Interviewer: The starting design is a 76-residue minibinder against the Next to BRCA1 central domain-containing protein from Guyparkeria.

The target sequence, which may be one domain of that protein: MAEIVEAPREFQAGMPETILVAIENNSSFTWETSEERPINASYHWLNSAGEMACFDGIRTPLEGPIAPGERVEIDVRVEPPSEPGDYELVLTMVHEGVTWFEEQGFTTCGRKIQVDEYSGYGLSRQARDIFLSLNRRSQVMEVAA

The starting binder: SSRARRRAERREMFALFREFLALYGLILAGLLSPAEKRRRFRRHVRKLQAFNRRYNVPPATDAPGAAARAALELVR

The predicted pose of the binder on its target:
Amino acid sequence: MAEIVEAPREFQAGMPETILVAIENNSSFTWETSEERPINASYHWLNSAGEMACFDGIRTPLEGPIAPGERVEIDVRVEPPSEPGDYELVLTMVHEGVTWFEEQGFTTCGRKIQVDEYSGYGLSRQARDIFLSLNRRSQVMEVAA
Amino acid sequence: SSRARRRAERREMFALFREFLALYGLILAGLLSPAEKRRRFRRHVRKLQAFNRRYNVPPATDAPGAAARAALELVR
């Protein structure tokens, strides 16, 4: 079972935010993550028509096994769609190369979220895209050292 | 607290974005010498690196795209 414990009601288009998610193991066996087939928290975005706008959300690895009945809180980094609009964020988990947890009866958590256009603009969409690319790649850029 | 940390992360990321917008505007207006472009760009990237270390932001795993190439073109 997933629960969104704390998240903003509004995201700025394309700009990631970190939210607080609780995961509870209501199954009879321990969820074991491994290097070969990790278990990650992730999400989907649905548009206002209920269609997938993003299927493969950013992965957040589990820190360790989750025993039956155990509840953990995880900071999940979430990148919203780049187009403004009304969406639903659906929190879930994935066993990489095996299955998404909702396919196996896991209770996901959905929340309606407004995605706004960032207002400091004229150039803001292009500049935002460049900024996000720099941010994601700054650790490997030669000019940064 | 965890809430305070998440709020600080958000504030700092948007502050870095606003700083980038200001730099980007000056570069496009032709108001910075080539040396000043490179100095300010390096300083900004160092701030991004510090941010990513502080908040455990993972590195990109995909190939560089048009936006990444455009970033490097800014300071040429």

How does it sit?

Designer: Every structure and binding outcome here is computed, and none is an experimental finding. The binder has three helices. Helix 1 begins with charged residues facing the target's strands, then lays nonpolar side chains against the target's Met15, Tyr118 and the helix carrying Phe131. Binder helices 2 and 3, and the loop between them, gather around that target helix and the tail beyond it.

Interviewer: The first swap is Pro64Asp, in the binder's loop, where proline rests against the target's Arg137. How does the variant compare with the start?

Designer: It is predicted to bind comparably. Aspartate only grazes the target's Ser133, Arg136 and Arg137, and the binder's Asp62 loses its salt bridge to Arg137. Extra negative charge near these arginines seems to bring no net gain, so proline stays.

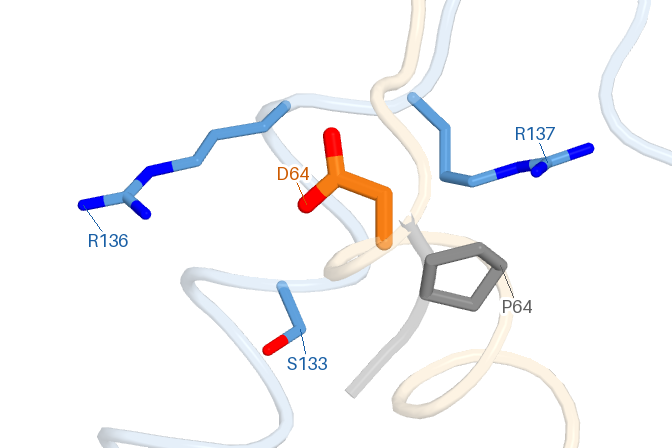
Pro64Asp, with the old side chain in gray, the new one in orange, and the target's Ser133, Arg136 and Arg137 in blue. The close-ups each come from a single predicted structure, whose polar contacts are dashed; the description keeps to bonds found in a majority of the models.

Interviewer: Glu9, in binder helix 1, hydrogen-bonds to the target's Thr18 and forms a salt bridge with its Arg77. Would you expect Glu9Ile to loosen the hold?

Designer: Yes, the predicted hold loosens sharply, and the binder can no longer be placed reliably. Isoleucine has neither a charge nor a hydrogen-bonding group, which probably leaves those polar partners unsatisfied.

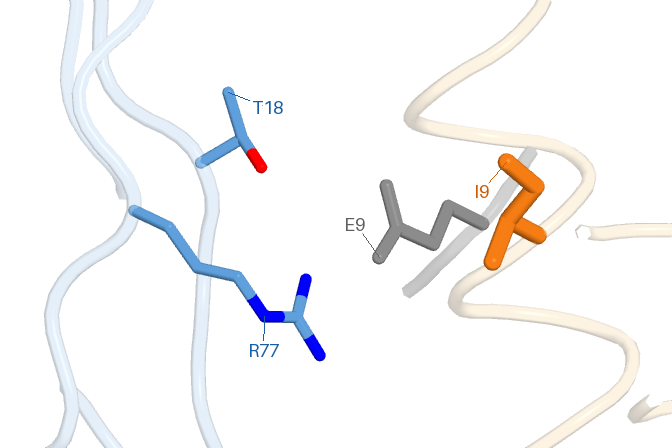
Glu9Ile beside the target's Thr18 and Arg77.

Interviewer: In binder helix 3, Ala68 hydrogen-bonds through its backbone to the target's Ser133. Does binding go down after Ala68Phe?

Designer: No, predicted binding goes up instead. The backbone bond remains, and the ring reaches the target's Arg137 and Met141, probably covering surface that a methyl group cannot. The binder's Val45 and Gln49 also pick up contacts with Met141, though some packing elsewhere is lost. This becomes the best design so far, and Phe68 is carried forward.

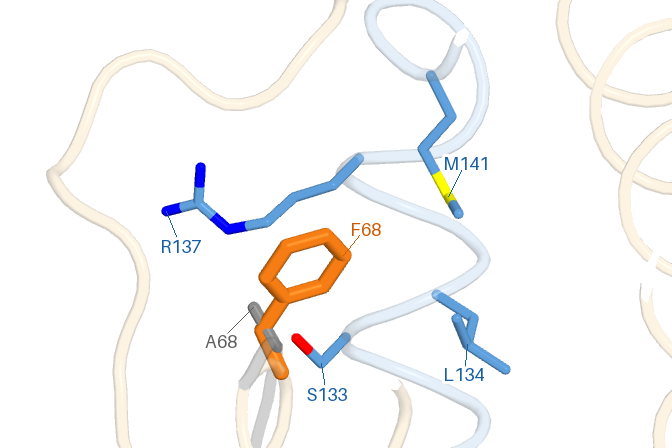
Ala68Phe among the target's Ser133, Leu134, Arg137 and Met141.

Interviewer: In that design, Ser2 at the start of helix 1 hydrogen-bonds to the target's Asp75. Is binding increased, decreased or unchanged by Ser2Gly?

Designer: Essentially unchanged, as modelled. Glycine makes no lasting contact with the target, which suggests that the bond at this helix tip contributes little. The swap is not kept.

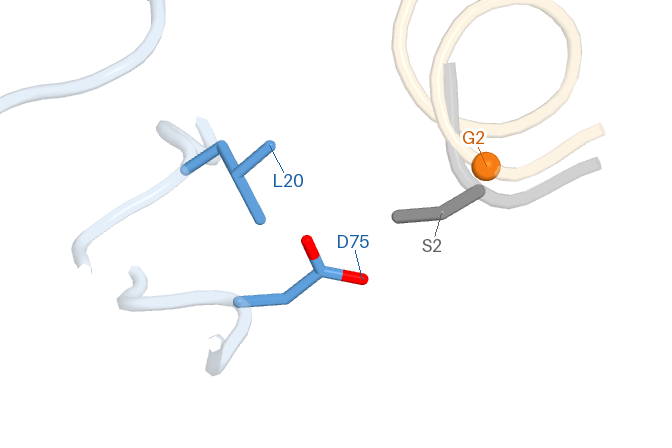
Ser2Gly near the target's Leu20 and Asp75.

Interviewer: One turn along, the binder's Arg6 forms salt bridges with the target's Glu6 and Asp75 and lies across its Thr18, Ile19 and Leu20. How does Arg6Tyr compare with the best design so far?

Designer: It is predicted to bind far worse. Tyrosine touches the target's Glu6 and Thr18, but the salt bridges vanish, as does the bond from binder Ser2 to target Asp75. A neutral ring seems a poor match for this acidic patch.

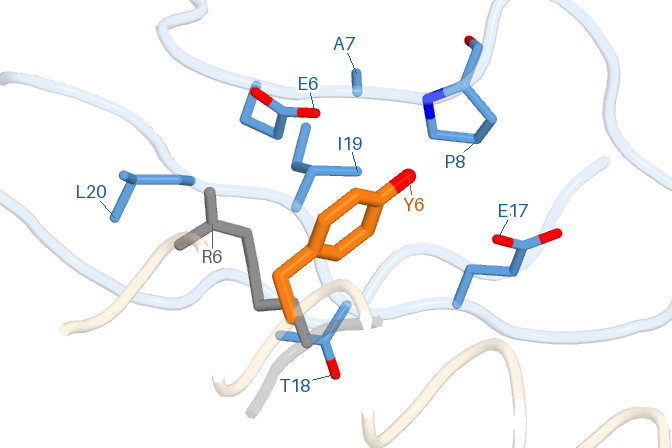
Arg6Tyr with target residues including Glu6, Thr18, Ile19 and Leu20.

Interviewer: Phe14, also in binder helix 1, sits against the target's Gln12, Met15 and Tyr118. Would Phe14Arg loosen the hold?

Designer: No, the computed hold is about the same. Arginine still meets Gln12 and forms a salt bridge with the target's Glu17, while neighbouring contacts rearrange. The new charge pair may offset the lost aromatic packing. Phe14 stays.

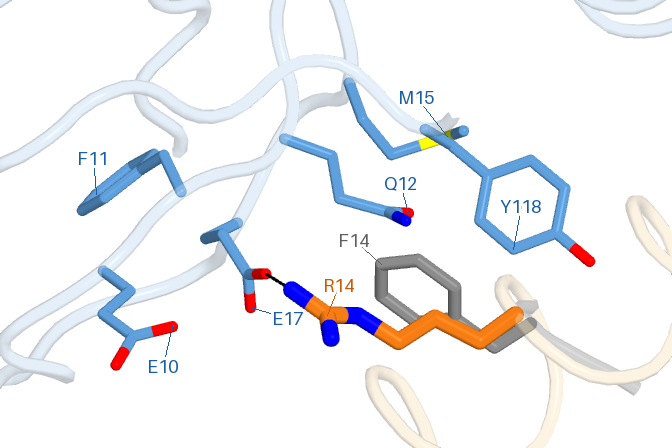
Phe14Arg with target residues including Gln12, Met15, Glu17 and Tyr118.

Interviewer: Arg6Gln returns to the binder arginine that bridges the target's Glu6 and Asp75. Does binding go down?

Designer: Yes, it drops steeply in the prediction. Glutamine lies against the target's Thr18 and Ile19 but pairs with neither acid. With an aromatic and a flexible polar replacement both faring badly, the positive charge and long reach of arginine look important.

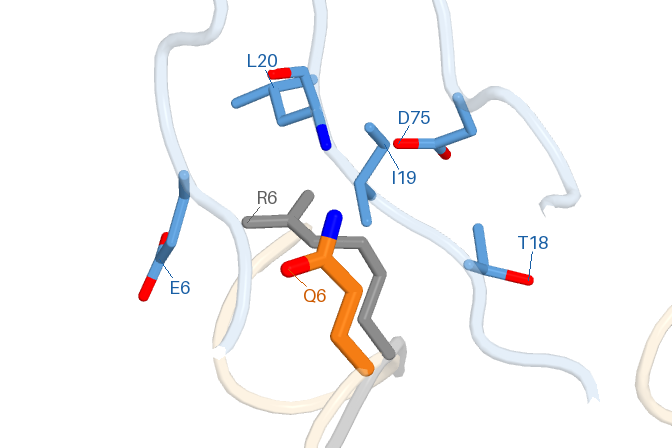
Arg6Gln beside the target's Glu6, Thr18, Ile19, Leu20 and Asp75.

Interviewer: Glu9Met replaces the binder glutamate that engages the target's Thr18 and Arg77. How would you classify its effect on binding?

Designer: Greatly decreased, by prediction, with no dependable bound arrangement to inspect. Methionine is unbranched and roughly as long as glutamate, yet it fares much as isoleucine does. That points to the missing carboxylate more than to shape.

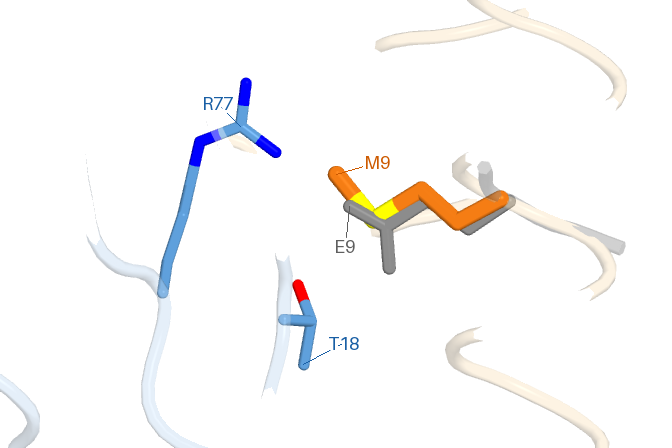
Glu9Met, laid onto the earlier design's pose, with the target's Thr18 and Arg77.

Interviewer: Phe17 in binder helix 1 nestles among the target's Met15, Tyr118, Arg128 and Phe131. Following Phe17Lys, how does the binder compare with the best design so far?

Designer: Its modelled binding is far worse, and its position on the target becomes uncertain. The likely cost is trading a ring for a positive charge in a largely nonpolar pocket, next to a target arginine.

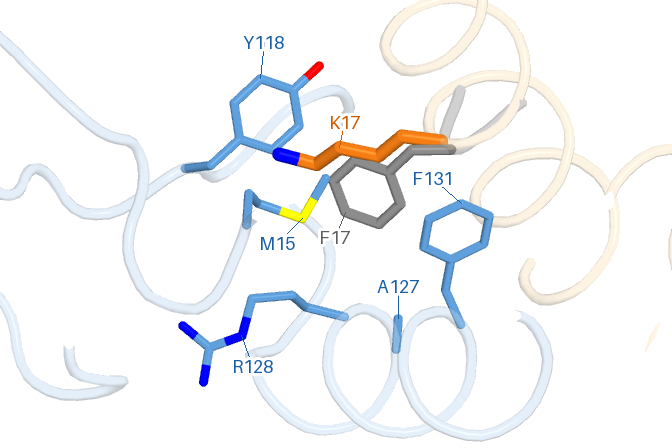
Phe17Lys, laid onto the earlier design's pose, with the target's Met15, Tyr118, Ala127, Arg128 and Phe131.

Interviewer: Phe51, in binder helix 2, only brushes the target's Asn135. Would you expect Phe51Asp to loosen the hold?

Designer: Yes, it is predicted to loosen greatly, and no trustworthy placement emerges. That faint contact doesn't explain the loss. The ring may support the binder's own fold, and aspartate is a poor helix former, but this is conjecture.

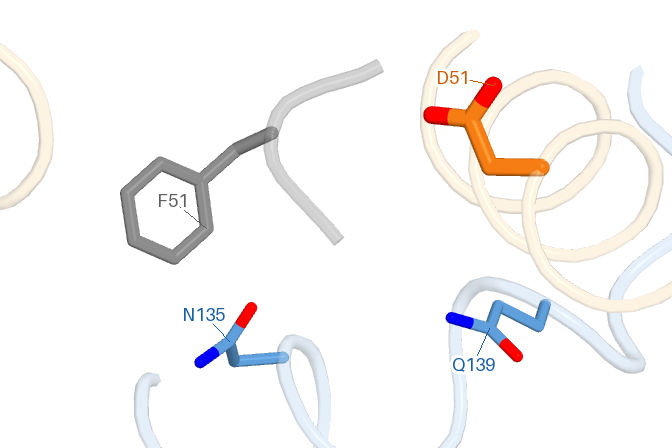
Phe51Asp, laid onto the earlier design's pose, with the target's Asn135 and Gln139.

Interviewer: Phe17Ile puts a different nonpolar side chain where the binder's ring meets the target's Met15, Tyr118, Arg128 and Phe131. Does binding fall?

Designer: Yes, predicted binding falls a long way, again without a reliable complex. Being hydrophobic is apparently not enough. Short, branched isoleucine probably cannot fill the space as a flat ring does.

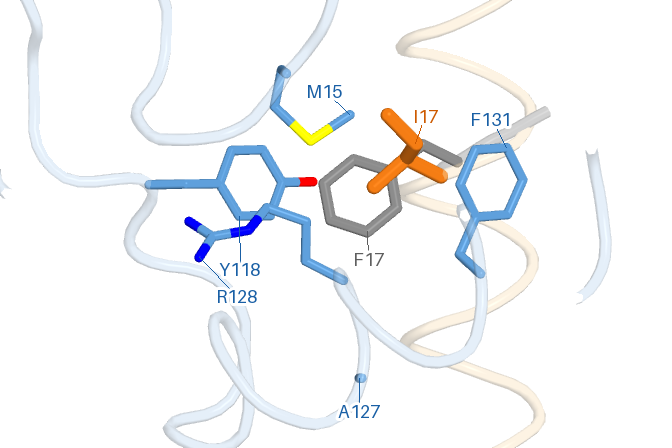
Phe17Ile among the target's Met15, Tyr118, Ala127, Arg128 and Phe131.

Interviewer: And Phe17His, in that same pocket: is binding increased, decreased or unchanged?

Designer: Decreased in the prediction, though less severely than with lysine or isoleucine. Histidine keeps contact with the target's Met15, Tyr118 and Phe131 and hydrogen-bonds to Tyr118, but misses Arg128. The binder's Phe14 also loses some packing. A smaller, more polar ring seems only a partial substitute, so Phe17 stays.

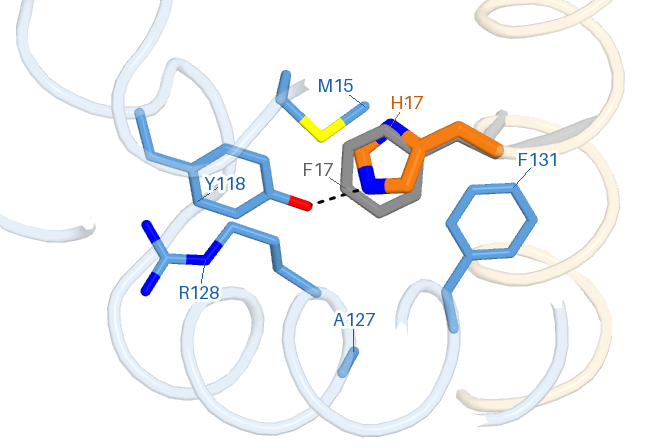
Phe17His among the target's Met15, Tyr118, Ala127, Arg128 and Phe131.

Interviewer: Arg46, in binder helix 2, leans on the target's Val143 and hydrogen-bonds to the backbone of its Ala144. How does Arg46Met compare with the best design so far?

Designer: It is expected to bind comparably, although methionine finds no steady partner on the target. These contacts at the tip of the target's tail probably add little. The swap is not carried forward.

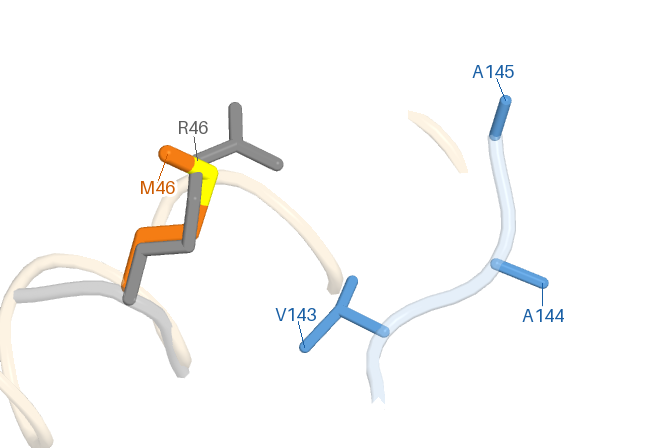
Arg46Met near the target's Val143, Ala144 and Ala145.

Interviewer: In the binder's loop, the backbone of Ala63 hydrogen-bonds to the target's Arg137. Would Ala63Glu weaken the grip?

Designer: No, the modelled grip is much the same. Glutamate keeps the backbone bond and adds no salt bridge, so the side chain seems to matter little here. Alanine stays.

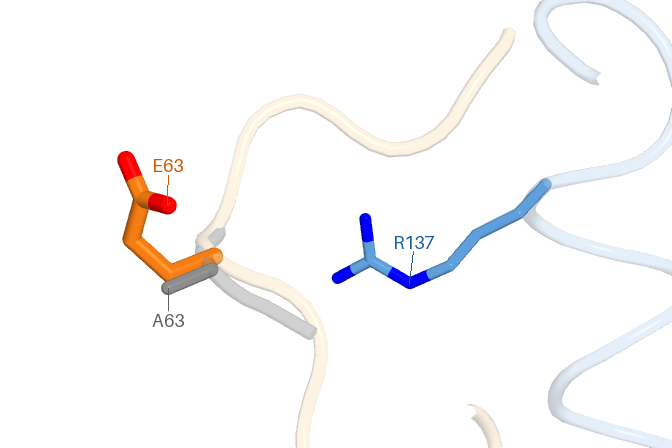
Ala63Glu beside the target's Arg137.

Interviewer: Ala35, in binder helix 2, has no consistent contact with the target. Does binding go down with Ala35Arg?

Designer: No, it stays about level in the prediction. Arginine finds no partner either, presumably because this position lies away from the interface. The best design so far is unchanged.

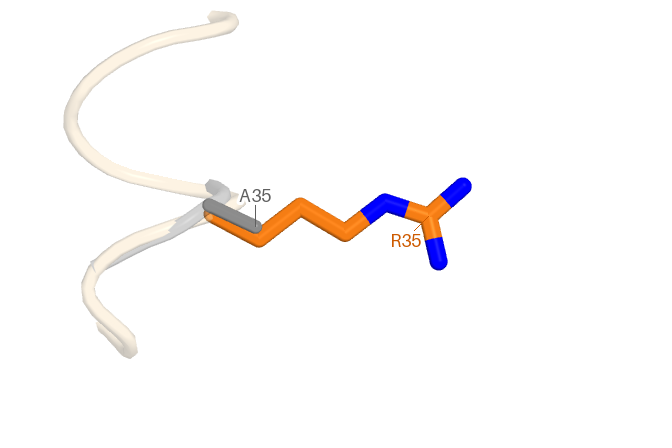
Ala35Arg, with no target residue close enough to be drawn.

Interviewer: Pro64Gln revisits the binder's loop proline, which rests on the target's Arg137. How would you classify its effect?

Designer: Predicted binding is greatly decreased. Glutamine scarcely reaches Arg137, and the binder's Asn52 loses contact with the target's Gln139. Losing proline's rigidity can hardly be the whole reason, since aspartate is tolerated. Aspartate's charge might compensate near the target's arginines, but that trial also lacks Phe68, and the contacts don't settle the difference.

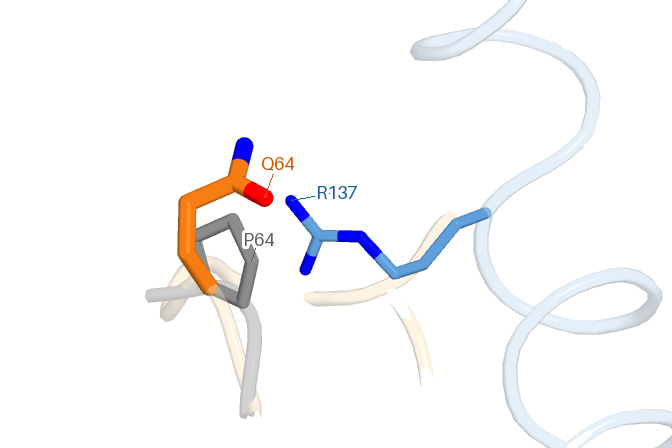
Pro64Gln beside the target's Arg137.

Interviewer: Met13, in binder helix 1, touches the target's Met15 and Pro16. Following Met13Phe, how does the binder compare with the best design so far?

Designer: It is predicted to bind better. Phenylalanine keeps those contacts and extends to the target's Phe131 and Leu132. Elsewhere, binder Tyr24 regains packing with target Ile130, while binder Phe14 loses touch with target Tyr118. The broad ring probably fills the nonpolar space between the target's loop and helix more completely. This swap is kept.

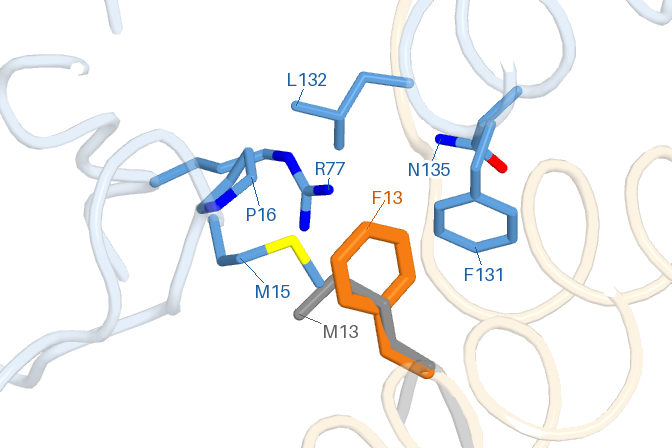
Met13Phe with target residues including Met15, Pro16, Phe131 and Leu132.

Interviewer: Which design comes out best overall?

Designer: The one carrying Ala68Phe and Met13Phe. It is predicted to bind far better than the start, and its interface is modelled with confidence.

Its sequence: SSRARRRAERREFFALFREFLALYGLILAGLLSPAEKRRRFRRHVRKLQAFNRRYNVPPATDAPGAAFRAALELVR

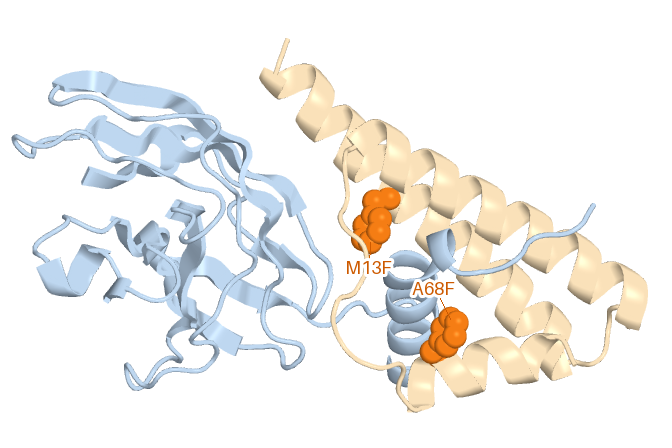
The whole final complex, with the target in pale blue, the binder in pale orange, and the side chains from Met13Phe and Ala68Phe as orange spheres.

Interviewer: So what does this target want from a binder?

Designer: The predictions favor matched charges on the target's strands and aromatic packing around its helix. On the strands, that means arginine at binder position 6 for the target's Glu6 and Asp75, and glutamate at position 9 for its Thr18 and Arg77. Around the helix, it means phenylalanine at binder positions 13 and 17, against the target's Met15 and Phe131, and at 68, against its Arg137 and Met141. The binder's Phe20, Tyr24, Phe41 and Leu48 extend that packing, though no trial tests them.

The predictions argue against neutral replacements at binder positions 6 and 9, and against charged, branched or smaller polar side chains at 17. They also disfavor aspartate at 51 and glutamine at 64, so modest contact with the target does not make a position safe to change. There appears to be more freedom at binder positions 2, 14, 35, 46 and 63, where the swaps tried leave predicted binding about where it is.